Target, UPF0235 protein KDK74_05485 from Opitutaceae: MNSCLITIKAVPNAARSEIIGWMGDVLKVRLKAPPVDGKANAELCRFLAATLGLPKSAVTLATGGSSREKRVRIEDLTLDEVHRQITRP

Starting binder, a nanobody: QVQLQQSGGGLVQAGGSLRLSCAASGRTDDIIVMGWFRQAPGKEREFVGGIIWIVGRTTYADSVRGRFTISRDDAKATVYLQMNSLKPEDTAVYYCATDDEIMRGDPNLEDAIWGQGTQVTVSS

The two are predicted to dock like this:
Amino acid sequence: MNSCLITIKAVPNAARSEIIGWMGDVLKVRLKAPPVDGKANAELCRFLAATLGLPKSAVTLATGGSSREKRVRIEDLTLDEVHRQITRP
Amino acid sequence: QVQLQQSGGGLVQAGGSLRLSCAASGRTDDIIVMGWFRQAPGKEREFVGGIIWIVGRTTYADSVRGRFTISRDDAKATVYLQMNSLKPEDTAVYYCATDDEIMRGDPNLEDAIWGQGTQVTVSS
């Protein structure tokens, strides 16, 4: 079983959750959630798990709960696999 | 807040093709995954395939892989199921759905929003 940590730069209060793009190994995202009471963190994990086709529990926040720069743990994928699955064709 | 409206379907001979459509309306900004399920008379609903909307990645059940193709039209918030080389065992009511966990293939999705269903009948 492989897992990885990825660094996320998150922009909350967006109209919809979406991938902005990669800056090296940092993934920039917009989140349709306010940055309060863990709502942006929950939306980040929901959005990434759904986008990667993983169960809800496979994406968890590792660090950065109150920060726009966050680290998330992703189960069952390597970093390279995450890049491939999120990169648009 | 999201509604799914299906169209397409009908009667076709074995070997033929059909295209199903599923148009989303309402608060479609929350949609990440859309998918197709089917249910034959007297059987349980089963996964056919799904698409991760934002990246366009698709997954298919083994029974339809290579014959069915899912695509999307972002401007119309619509997903399609192109069904080729149809067989009598493809006869079923086809349902589209949206739910974050569709790609896991479990038809028992508590929070899913379902389309109304469309009949596909494949004669031998």

The site comprises target R46, F47, A50, T51, L52, K56 and Q85 in helices, and A15, R16, K32, G53, L54, P55 and I86 in loops. Numbering runs sequentially along each chain, without an antibody scheme. Replacements are always in the binder, and the running best begins as the starting sequence. All structures and binding outcomes are predictions, and none is measured.

## Mutant 1

Problem: What does D100T/M103N, in CDR3, do?

Solution: Computed binding goes down sharply, and no reliable pose emerges. Binder D100 had packed against target R46 and A50 and formed a salt bridge with R46, while M103 only grazed target G53. Losing the charge is the likelier cause, though neither replacement is isolated.

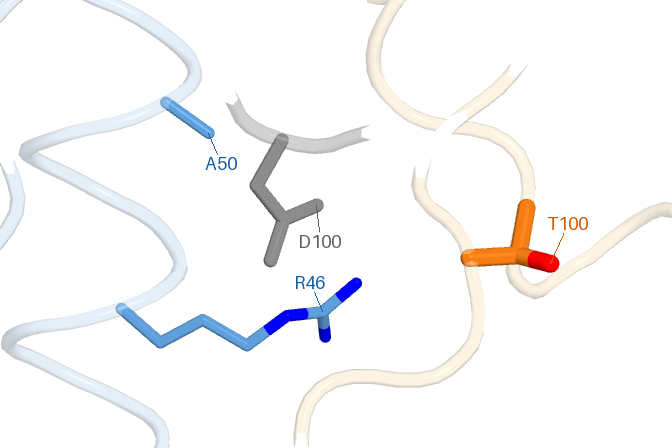
D100T, laid onto the earlier pose, near R46 and A50, with the old side chain gray, the new orange and target residues blue. Here and below, any dashes link polar atoms that lie close in one sampled model; the text counts only contacts that most of the models share.

## Mutant 2

Problem: How does I52Y/R57L, in CDR2, fare?

Solution: It is predicted to diminish binding greatly, leaving the pose uncertain. Binder I52 had rested on target T51, and R57 had hydrogen-bonded to target T51 and Q85. Leucine's side chain cannot make those bonds, and tyrosine may be too bulky.

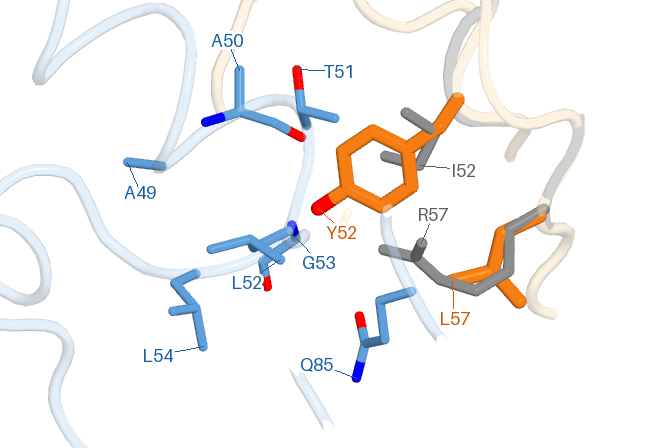
I52Y/R57L, laid onto the earlier pose, near target A50, T51 and Q85.

## Mutant 3

Problem: What follows from W53H/E101R, in CDR2 and CDR3?

Solution: Computed binding goes down, with no dependable pose. Binder W53 had only brushed target R16, while E101 had hydrogen-bonded to the backbone of target K56. An arginine near that lysine may be repelled.

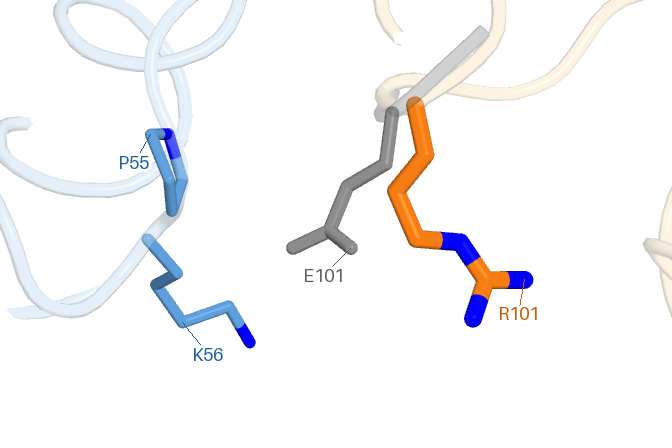
E101R near target P55 and K56.

## Mutant 4

Problem: What about I54T/E101Q, in the same loops?

Solution: Computed binding goes up, and this becomes the running best. Binder position 54 trades packing on target E18 for packing on F47. At binder 101, the hydrogen bond moves from the backbone of target K56 to that of L54. Either could account for the gain.

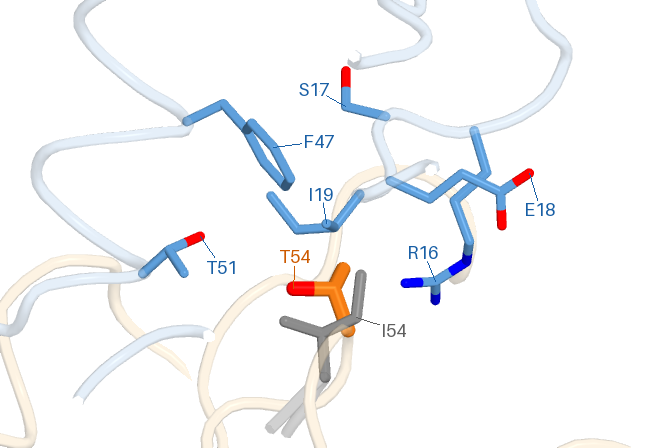
I54T near target E18, F47 and T51.

## Mutant 5

Problem: How does T54R, in CDR2, compare?

Solution: It is predicted to diminish binding. The arginine leaves target F47 and lies against target R16, which probably repels it. Binder T28 and D30 also lose backbone hydrogen bonds to target R16 and R46, respectively.

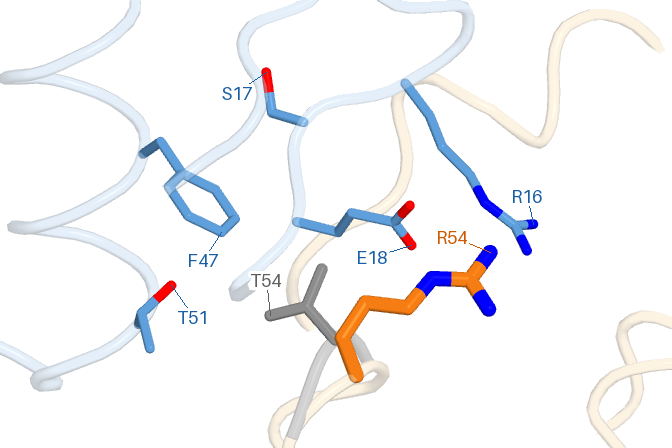
T54R near target R16, E18 and F47.

## Mutant 6

Problem: What does R57I do in CDR2?

Solution: Computed binding goes down. Binder R57 had packed on target Q85 and hydrogen-bonded to it and to the T51 backbone. Isoleucine only skims target Q85 and T87, and binder T54 shifts from target F47 to R16. Arginine's reach and hydrogen-bond donors appear to matter.

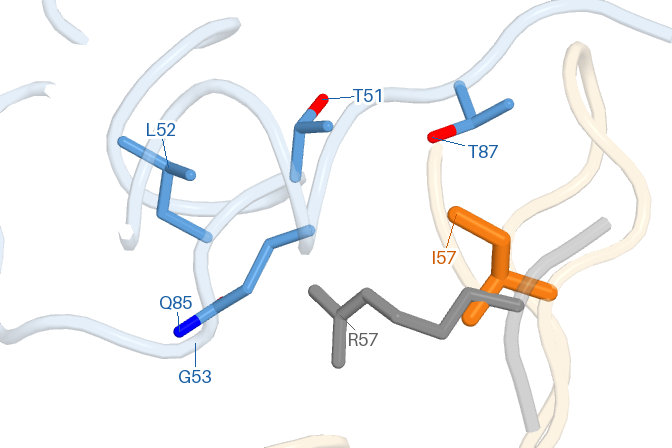
R57I near target T51, Q85 and T87.

## Mutant 7

Problem: What is the effect of R104S, in CDR3?

Solution: Computed binding holds about level, so the running best stays. Serine gives up arginine's packing on target P55, while binder T54 gains a hydrogen bond to target T51. The packing may be dispensable, or the bond may offset its loss.

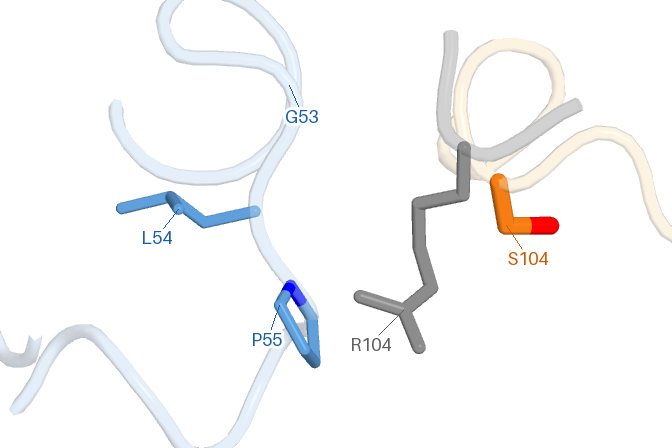
R104S near target G53, L54 and P55.

## Mutant 8

Problem: How does D30E, in CDR1, fare?

Solution: Predicted binding hardly moves, and the replacement is not kept. Both acids form a salt bridge with target K32 and a backbone hydrogen bond to target R46, so the extra length seems tolerated.

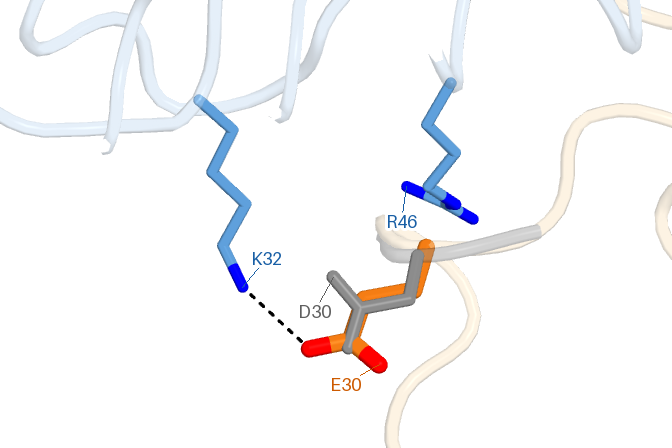
D30E near target K32 and R46.

## Mutant 9

Problem: What comes of I52L/Q101R, in CDR2 and CDR3?

Solution: The pair is predicted to diminish binding. Leucine packs on target T51 as isoleucine did, but binder R101 loses glutamine's bond to the target L54 backbone and finds no stable partner. As in mutant 3, arginine here is suspect but not tested alone.

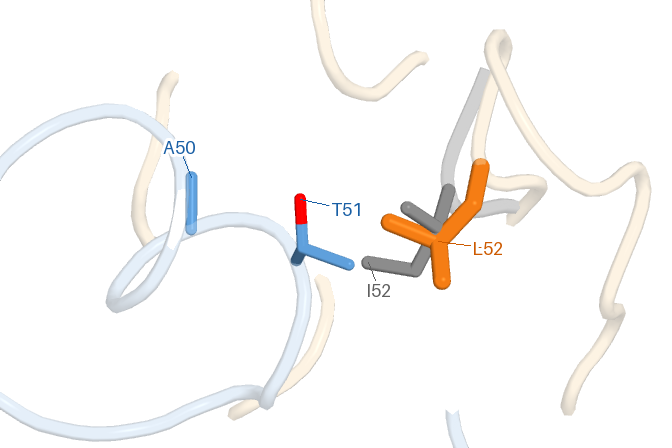
I52L near target A50 and T51.

## Mutant 10

Problem: What does T28E/I32A do in CDR1?

Solution: Computed binding goes down. Binder I32 had packed against target R46, F47 and A50, a helical patch that alanine scarcely reaches. Backbone hydrogen bonds from binder 28 to target R16 and from binder D30 to target R46 also vanish. Either replacement could be responsible.

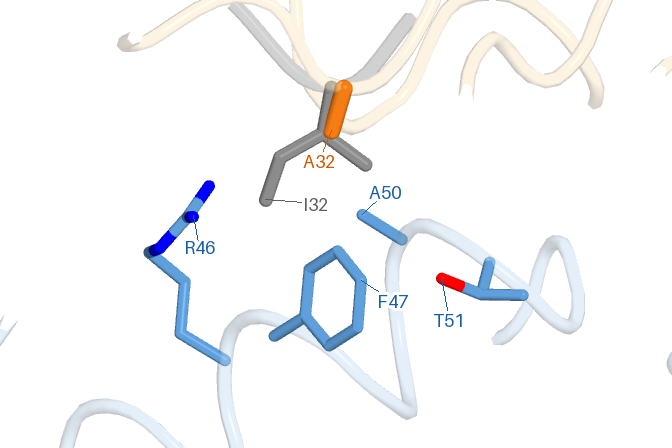
I32A near target R46, F47 and A50.

## Mutant 11

Problem: How does W53L, in CDR2, compare?

Solution: It is predicted to boost binding and becomes the running best. Tryptophan had grazed target R16, and leucine makes no lasting target contact. Binder T54 gains a hydrogen bond to target T51, while binder T28 loses its bond to target R16. The same T54 bond brought no net gain in mutant 7, so the contacts do not fully explain this.

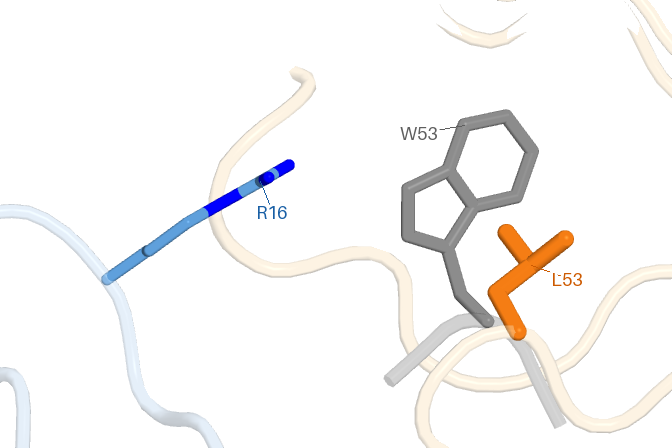
W53L near target R16.

## Mutant 12

Problem: What follows from D29N/R104Q, in CDR1 and CDR3?

Solution: Computed binding goes up, and both replacements join the running best. Binder 29 exchanges a salt bridge with target K32 for packing and a hydrogen bond on R16. Binder Q104 keeps the packing on target P55 and adds a bond to the G53 backbone. Binder Q101 also engages target K56, though binder V55 leaves target I86. The new hydrogen bonds plausibly help, but the credit cannot be divided.

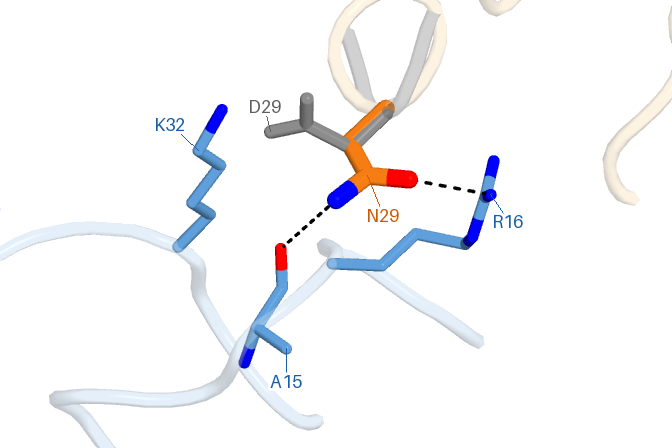
D29N near target A15, R16 and K32.

## Mutant 13

Problem: What about R57L/D100G, in CDR2 and CDR3?

Solution: Computed binding goes down steeply, and the pose is unresolved. The new side chains can supply neither binder R57's hydrogen bonds to target T51 and Q85 nor binder D100's salt bridge with target R46. Both losses probably contribute.

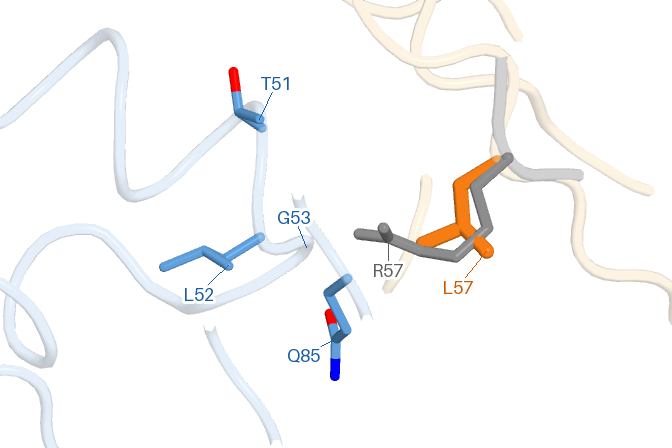
R57L, laid onto the earlier pose, near target T51 and Q85.

## Mutant 14

Problem: How does R57Q/D100E fare at those positions?

Solution: It too is predicted to diminish binding greatly, without a trustworthy pose. Glutamine can still hydrogen-bond and glutamate is still acidic, so exact reach toward target Q85 or R46 may matter, as may arginine's charge.

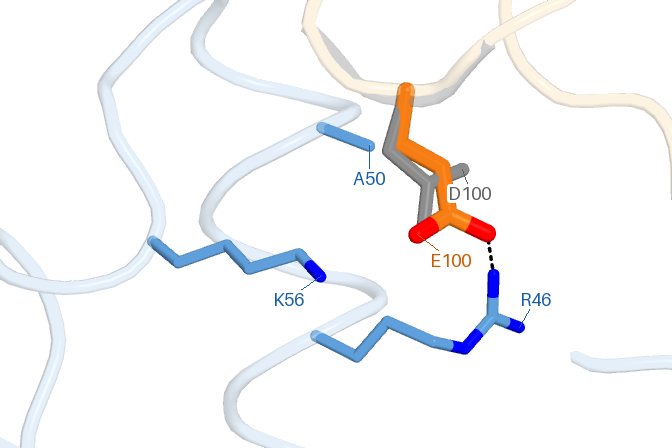
D100E near target R46, A50 and K56.

## Mutant 15

Problem: What does N29T do in CDR1?

Solution: Computed binding is essentially unchanged, and N29 stays. Threonine still packs on target R16 but hydrogen-bonds to K32 instead, and binder Q101 stops packing on target K56. Either small, neutral polar residue seems to suit.

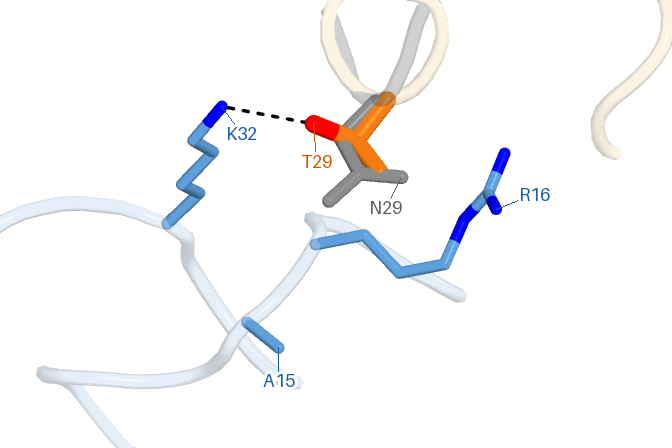
N29T near target R16 and K32.

## Mutant 16

Problem: What comes of N29D/D100G, in CDR1 and CDR3?

Solution: Computed binding goes down sharply. Binder D29 leaves target R16 and recovers its salt bridge with K32, while binder G100 loses target R46 and hardly meets A50. Binder V55 also comes off target T51. Since earlier running bests carried D29, losing D100 is probably the greater cost.

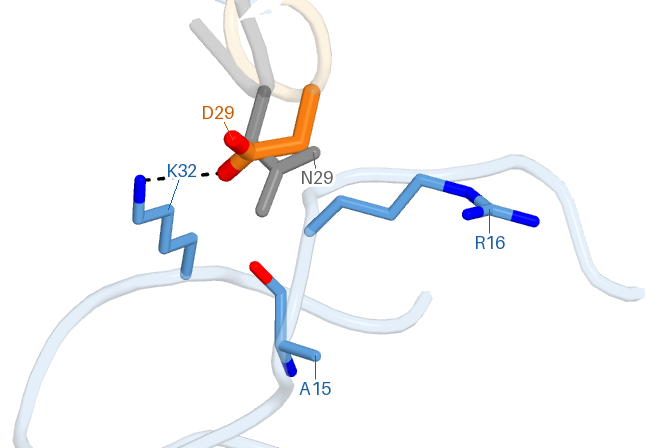
N29D near target A15, R16 and K32.

## Mutant 17

Problem: How does T54L/Q104R, in CDR2 and CDR3, compare?

Solution: A large drop in binding is predicted. Leucine packs on target E18 and F47 but lacks threonine's hydrogen bond to T51. Arginine keeps target P55 but loses the bond to G53. Binder Q101 also lets go of target P55 and the K56 backbone, and binder V55 of target T51. Lost hydrogen bonds in both loops may explain the drop.

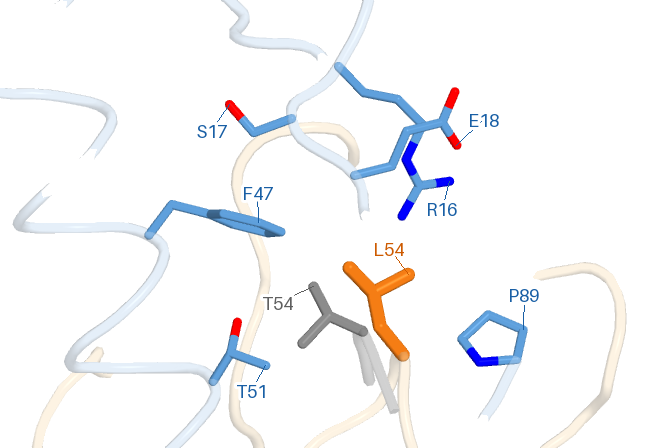
T54L near target E18, F47 and T51.

## Mutant 18

Problem: What is the effect of I32F, in CDR1?

Solution: Computed binding stays about the same, and I32 remains. The ring keeps the packing on target R46, F47 and A50 and extends it to S17. Binder V55 regains target I86, while binder Q101 stops packing on target K56. Extra bulk appears to fit without benefit.

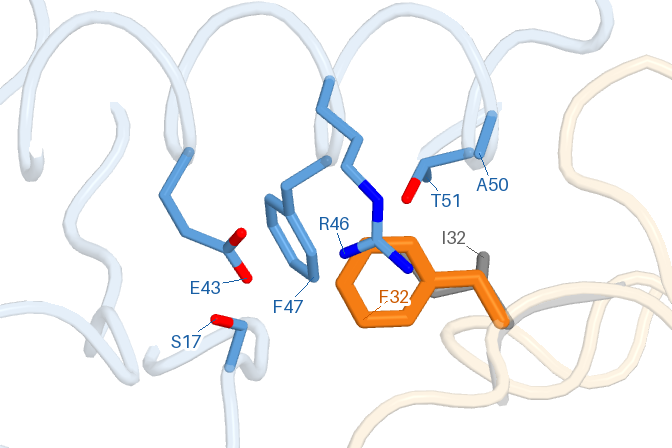
I32F near target S17, R46, F47 and A50.

## What the target wants

The overall best is mutant 12, which carries D29N/W53L/I54T/E101Q/R104Q. It has a confidently modelled interface and is predicted to bind far better than the start.

Its sequence: QVQLQQSGGGLVQAGGSLRLSCAASGRTNDIIVMGWFRQAPGKEREFVGGIILTVGRTTYADSVRGRFTISRDDAKATVYLQMNSLKPEDTAVYYCATDDQIMQGDPNLEDAIWGQGTQVTVSS

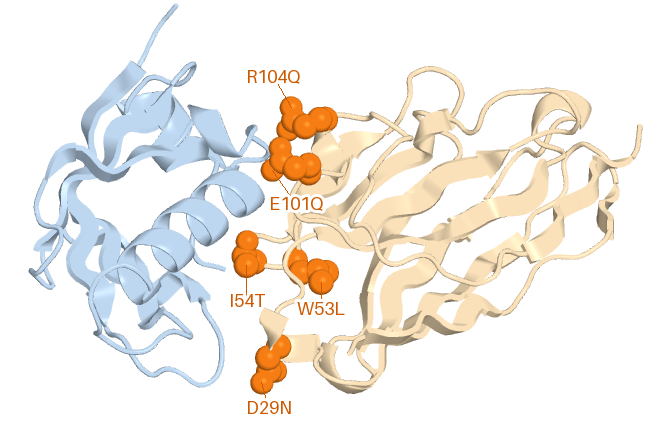
The final complex, with the target pale blue, the binder pale orange and side chains that differ from the start as orange spheres.

The predictions favor keeping binder R57 against target T51 and Q85, and binder D100 against target R46. Every mutant that changes either loses computed binding, although only position 57 is tested alone.

On the helical patch, they favor a sizeable hydrophobic residue, isoleucine or phenylalanine, at binder 32, with V33 on target A50 and I52 on target T51. Binder 54 does best as threonine, which can both pack on target F47 and hydrogen-bond to T51. Leucine is preferred to tryptophan at binder 53.

Toward target R16 and K32, asparagine or threonine suits binder 29, and either acid suits binder 30. Glutamines at binder 101 and 104 hydrogen-bond to the target backbone between G53 and K56, though their benefit is seen only alongside other replacements.

The predictions argue against arginine at binder 54 and probably at 101, both near positive target residues, and against cutting binder 32 back to alanine, though that too is tested only in a pair.